A phenylalanine on a helix, with other aromatic and aliphatic side chains around it, marks the binding site on this target, a bacterial PqqD family protein. The binder is a nanobody, numbered sequentially along its chain. Every structure here is computed, and every verdict on binding is predicted from the modeled interface rather than measured.

Target sequence: MYNFSDNIRIRTCDELSFLVNISNNTFFVLKTKTLKFLELKLNEGLTTNNLNIFDSNFISFIKELEKQNILEVNANEI

Starting nanobody: EVQLVESGGGLVQPGGSLRLSCVGSGRIDSYPYVGWYRQAPGQEPEFLARISRSGSIDYADSVKGRFTISRDLAKSTVYLQMDYLKPEDTAVYYCNAELSPFGLEAWGQGTQVTVSS

In silico complex, binder last:
Amino acid sequence: MYNFSDNIRIRTCDELSFLVNISNNTFFVLKTKTLKFLELKLNEGLTTNNLNIFDSNFISFIKELEKQNILEVNANEI
Amino acid sequence: EVQLVESGGGLVQPGGSLRLSCVGSGRIDSYPYVGWYRQAPGQEPEFLARISRSGSIDYADSVKGRFTISRDLAKSTVYLQMDYLKPEDTAVYYCNAELSPFGLEAWGQGTQVTVSS
């Protein structure tokens, strides 16, 4: 299952949301609407198995979030 | 993992100039856009300038004619030349890069620019 890394802190400021990795002080920005959409999909149970149902832009987005250590895959969260 | 590091901020008198640098951990042309924002205390971040992979440049109207974005691909560096600085330009300046067409951006830690006599 995909989840936010334990090192991610989120702060929403109107139309922009800020994601900070507190382990290395890296800093990312998303539109708040995009973050809310992502949170919804994570809460519905996004997995490596069901990710391929989505369009290529969303798949690429999730893969980029994983690459940047914003999302992680937890094997024991079935 | 992308990392962006800003430098070149400092204290400058009104009418002065500064050049900010942003060094990226990867090839600077591997991002759709690299650019600059600033944030003064209690305000939302303000877009300043961006340069695309192909070299296309956009400026905010508030800084057009005073600020110039450029890059050096060999050094993986993006620059912001700021001329005719005003007290209103006082802010933390952030380098940012677009990582995904879905709108994910990486931002640096910021560098303080203070314009004061």

That phenylalanine is target F61, and the nanobody meets it with F102 of its CDR3 loop. Nearby, binder E105 and W107 form backbone hydrogen bonds with a target strand at V29 and F27. Each mutant is made from the current lead, initially this starting design.

## Valine and lysine

What happens when CDR3 takes F102V and L104K?

Result: The pair is predicted to be very harmful. In the lead, F102 rests against target T34, N57, F58 and F61, and L104 against target L30, L65 and I70. The mutant has no reliable pose, perhaps because it shrinks one hydrophobic side chain and puts a charge in place of another.

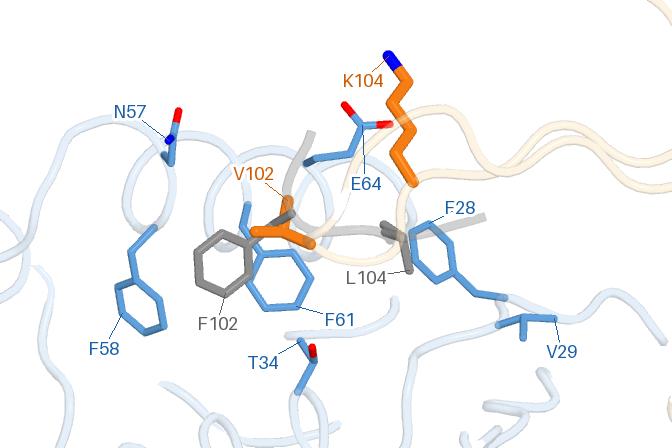
F102V and L104K near target F28, F58 and F61, with old side chains gray, new ones orange and target residues blue. In every panel, a dashed line is a polar contact in that particular model; the text counts only contacts that most of the models share.

## Leucine and glutamine

How about F102L with E105Q?

Result: This mutant is predicted to improve binding and becomes the current lead. L102 keeps target N57, F58 and F61 but loses T34, while Q105 preserves the backbone bond to target V29. Leucine may suit the aromatic patch, or removing a negative charge may help; the two effects cannot be separated.

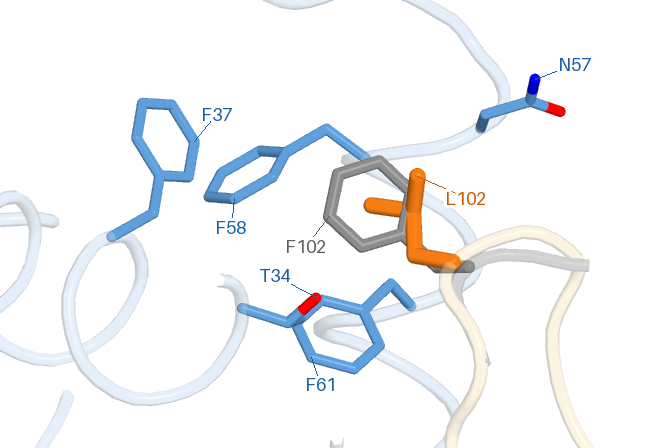
F102L beside target T34, N57, F58 and F61.

## Branching near the backbone

Can the loop accept the conservative mutations L99V and L104I?

Result: They are expected to hurt badly. Binder L99 normally touches target F28, E64 and Q68, and L104 nestles among target F28, L30, F61, L65 and I70. Both replacements branch closer to the backbone, which may spoil the fit, and no dependable pose emerges.

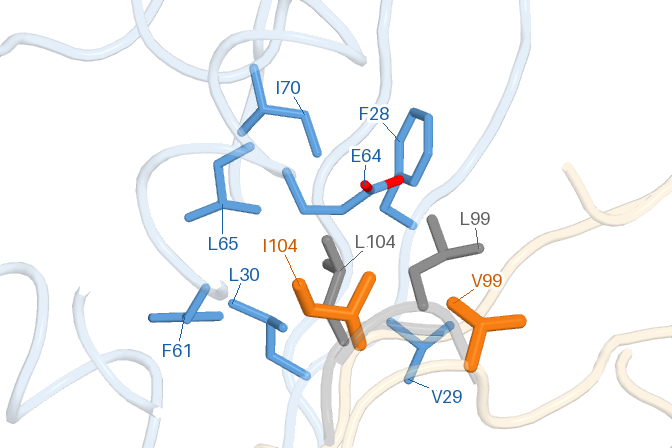
L99V and L104I near target F28, L30, E64 and L65.

## Larger rings

What do S100Y and L104W do?

Result: They are predicted to impair binding severely. Binder S100 and L104 both already touch target F61, so large rings could crowd it. That remains an inference, since the mutant cannot be placed with confidence.

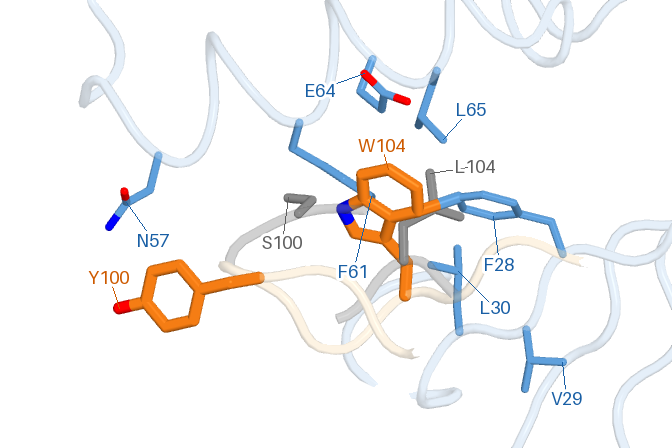
S100Y and L104W around target L30, F61 and L65.

## Moving a glycine

Suppose the loop takes G103N and A106G: what follows?

Result: The combination is expected to be very harmful. G103 only grazes target V29 and L30, while A106 lies against target F28. With no trustworthy pose to inspect, possible causes are the lost alanine methyl and an altered loop shape.

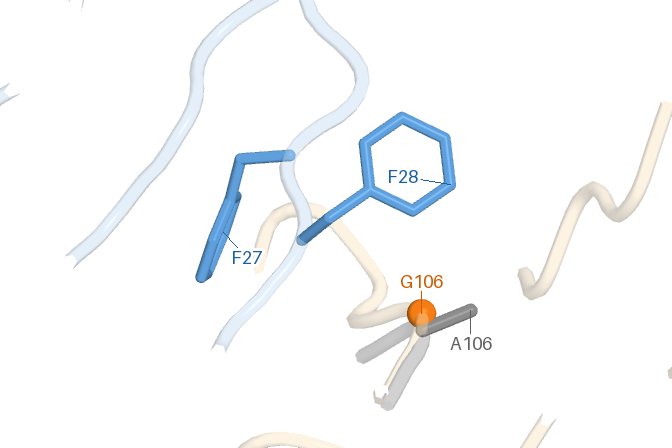
A106G beside target F27 and F28.

## Aspartate and isoleucine

How does L99D fare alongside L104I?

Result: This pairing is predicted to hurt greatly. Aspartate would bring a negative charge to where L99 meets target E64, inviting repulsion. However, no clear pose forms, and L104I, shared with an earlier failure, could be responsible.

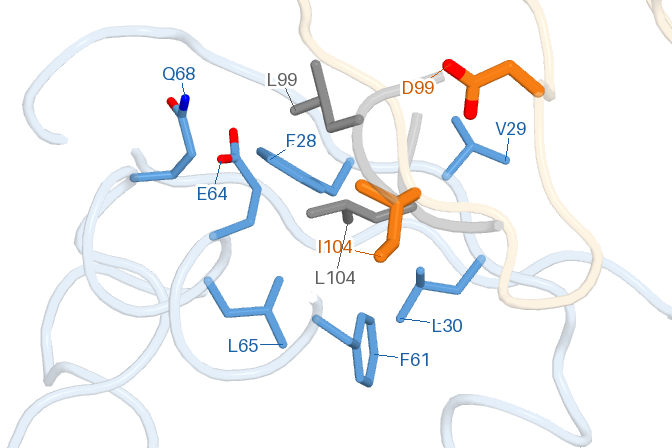
L99D and L104I near target F28, E64, L65 and Q68.

## Neutral polar groups

What if the leucines turn polar, through L102Q and L104T?

Result: A large impairment of binding is predicted. L102 covers target F58 and F61, and L104 fills the neighboring hydrophobic patch. Burying polar groups there would probably cost them their bonds to water, and the mutant finds no convincing pose.

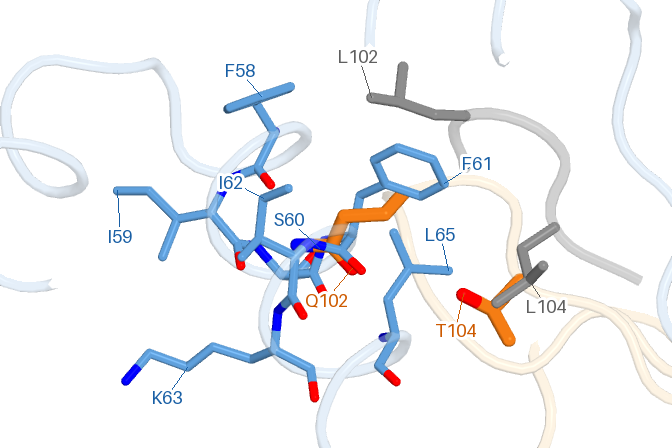
L102Q and L104T laid onto the earlier design's pose, near target F58, F61 and L65.

## Redistributing bulk

Can bulk shift along the loop, with L104A and A106F?

Result: The shift is expected to do substantial harm. Alanine probably cannot reach target L65 and I70 as L104 does, and a ring may not fit where A106 meets target F28. The mutant's placement is too uncertain to tell.

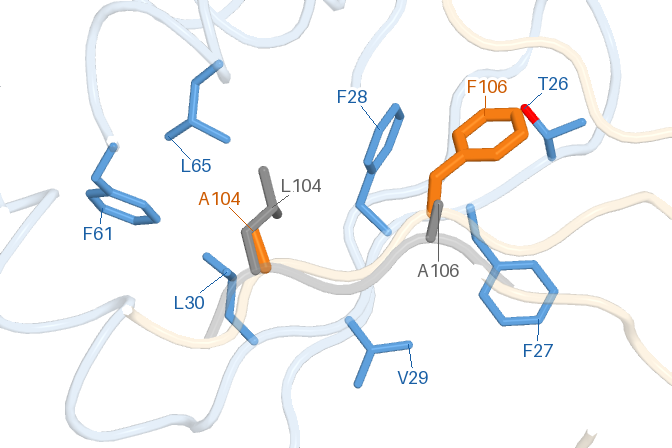
L104A and A106F near target F27, F28, L30 and L65.

## Along the strand

What comes of G103L with Q105F?

Result: These mutations are predicted to be very harmful. In the lead, G103 brushes target V29 and L30, and Q105 pairs with the V29 backbone. No reliable pose remains, possibly because the loop needs glycine's small size or flexibility.

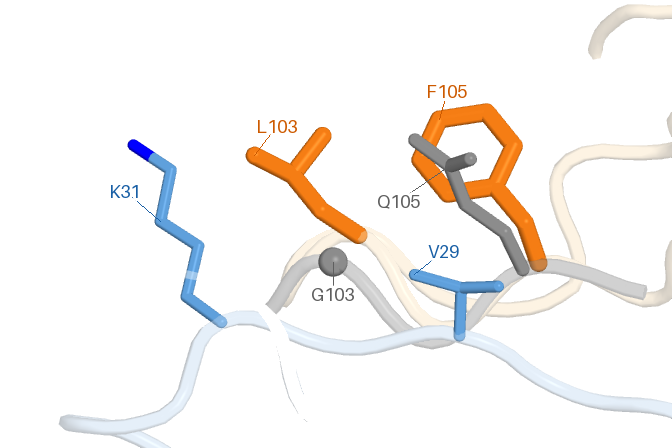
G103L and Q105F beside target V29 and K31.

## Glycine and tyrosine

And L102G together with Q105Y?

Result: Binding is predicted to suffer greatly. Glycine leaves no side chain to cover target N57, F58 and F61, a plausible cause. Without a settled pose, we cannot say whether Y105 keeps the backbone bond to target V29.

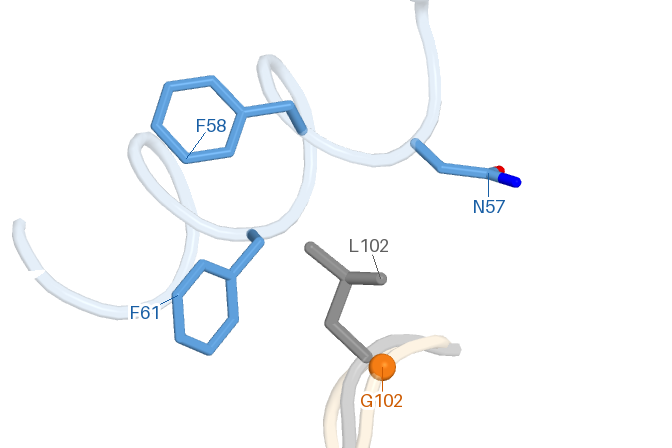
L102G facing target N57, F58 and F61.

## Serine and tyrosine

Where do P101S and L102Y take us?

Result: They are expected to help, and this mutant becomes the current lead. Y102 retains target N57, F58 and F61 and adds T34 and F37. S101 has only a glancing contact with target N57, where proline packed, and binder L104 loses target F61. The ring's broader coverage may outweigh those losses, though removing proline could also relax the loop.

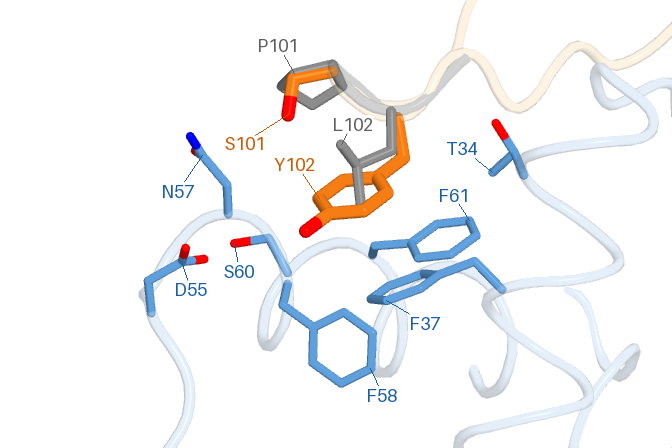
P101S and L102Y near target T34, F37, N57, F58 and F61.

## Aromatic exchanges

What is the effect of L99Y with Y102F?

Result: The mutant is predicted to impair binding sharply. F102 touches the same target residues as tyrosine, but Y99 loses target Q68 while keeping F28 and E64. Binder framework E44 also comes against target D14, a like charge. Either change, or the missing hydroxyl at 102, might contribute.

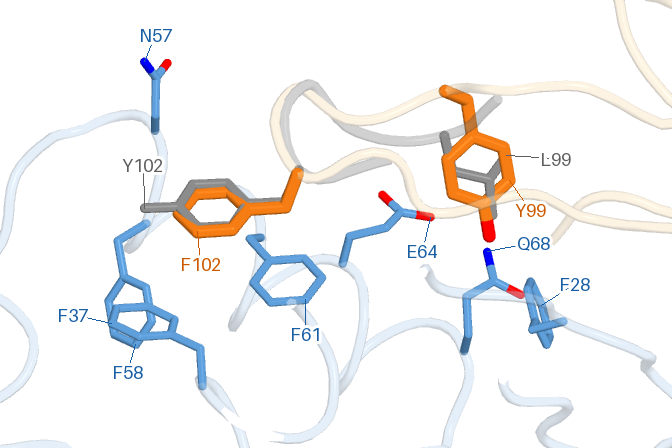
L99Y and Y102F near target F28, F37, F61, E64 and Q68.

## Over in CDR1

What happens with P32F and V34T in the binder's CDR1?

Result: The pair is predicted to be helpful and is carried forward in the current lead. Neither position touches the target consistently, before or after. Elsewhere, binder P45 loses target L16 and binder L99 loses target F28, so the contacts do not explain the gain.

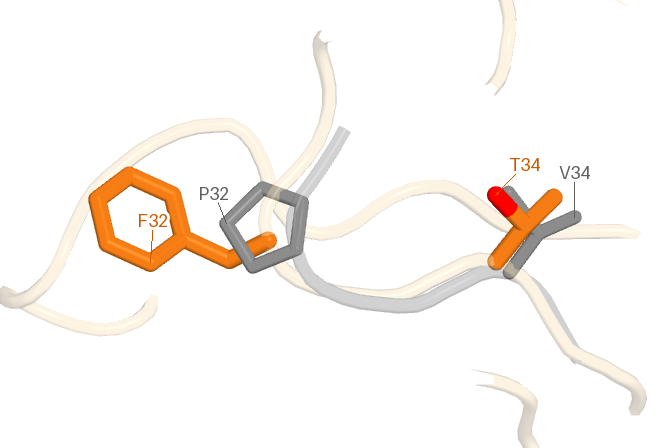
Binder mutations P32F and V34T, with no target residue close enough to draw.

## Glutamate and serine

Back in CDR3, how do S101E and Q105S perform?

Result: They are expected to hurt a great deal. Yet E101 gains a hydrogen bond to target N57, and S105 adds one to the target V29 backbone while keeping the existing pairing. These contacts leave the loss unexplained; extra hydrogen bonds do not guarantee a better prediction.

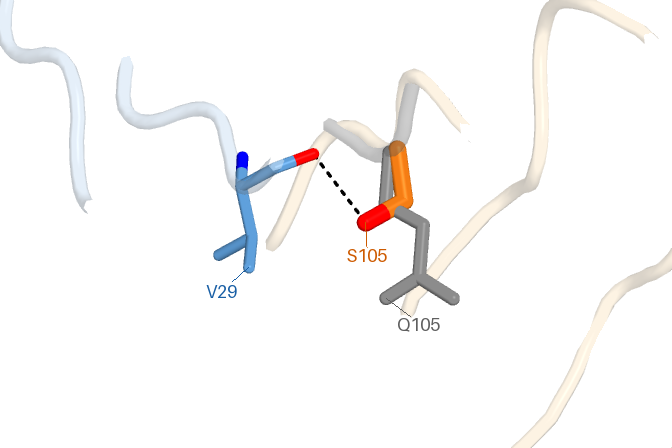
Q105S beside target V29.

## Across both loops

What about F32D in CDR1 with Q105F in CDR3?

Result: This combination is predicted to be harmful. Position 32 still makes no steady contact, F105 keeps the backbone bond to target V29, and binder L99 regains target F28. The interface offers no evident cause.

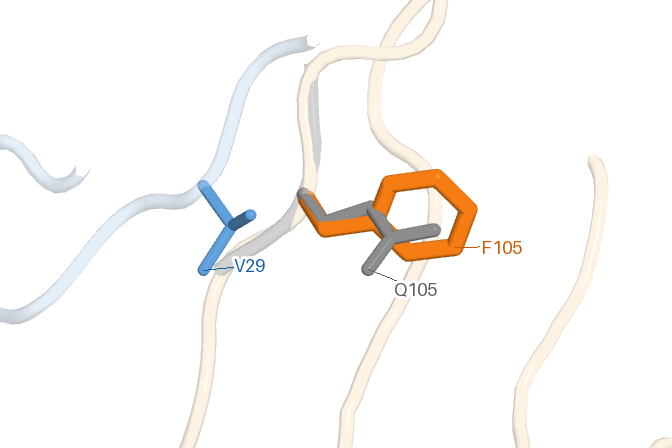
Q105F next to target V29.

## Paired phenylalanines

How does the lead respond to Y102F and Q105F?

Result: Severe harm to binding is predicted. F102 loses target F37, while F105 holds the backbone bond to target V29 and binder L99 regains target F28. Both mutants carrying Y102F fare very poorly, suggesting that the hydroxyl matters, though neither isolates it.

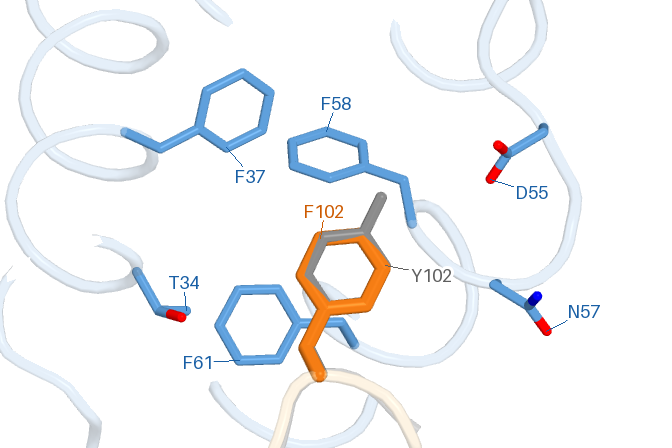
Y102F among target T34, F37, F58 and F61.

## Longer side chains

What do L99M and S101R bring?

Result: They are expected to hurt, so the lead stands. M99 adds target F28 to its contacts with E64 and Q68, and R101 lies against target N57, which serine only skims. The cost of ordering flexible side chains may offset the added contact.

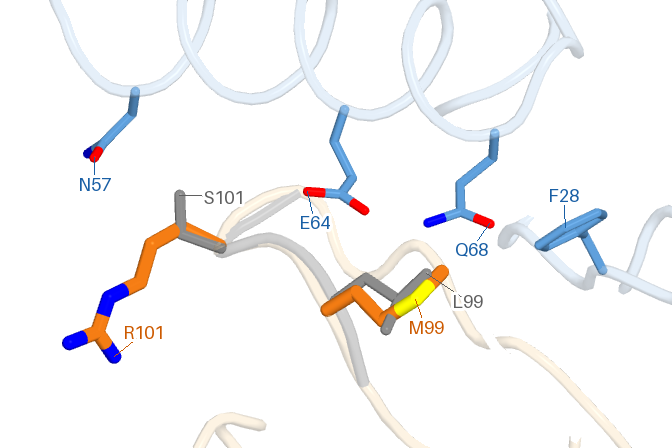
L99M and S101R near target F28, N57, E64 and Q68.

## What the target wants

The best design carries P32F, V34T, P101S, F102Y and E105Q. It is predicted to bind far better than the start, with moderate confidence in its modeled interface.

Final nanobody: EVQLVESGGGLVQPGGSLRLSCVGSGRIDSYFYTGWYRQAPGQEPEFLARISRSGSIDYADSVKGRFTISRDLAKSTVYLQMDYLKPEDTAVYYCNAELSSYGLQAWGQGTQVTVSS

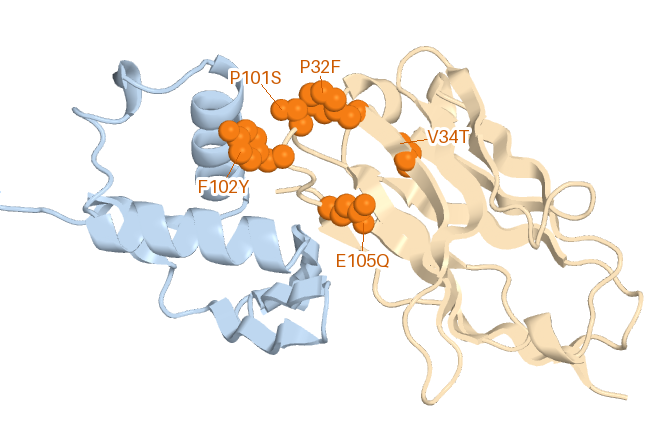
The final complex, with the target pale blue, the binder pale orange and side chains that differ from the start as orange spheres.

The predictions favor a CDR3 that covers the target's hydrophobic surface, with tyrosine at 102 against target T34, F37, N57, F58 and F61, and leucine at 104 among target F28, L30, L65 and I70. They favor keeping leucine at 99 against target E64 and Q68, glycine at 103, and alanine at 106 against target F28. Binder Q105 and W107 pair with the target strand through their backbones, and binder V2 makes a backbone hydrogen bond to target Q68. Binder F32, T34 and S101 accompany predicted gains for reasons the contacts leave open.

Because the mutations come in pairs, each single-position preference is an inference. With that caution, the predictions disfavor replacing L104, even with isoleucine, putting a small residue or glutamine at 102, returning Y102 to phenylalanine, and placing an aromatic ring at 105.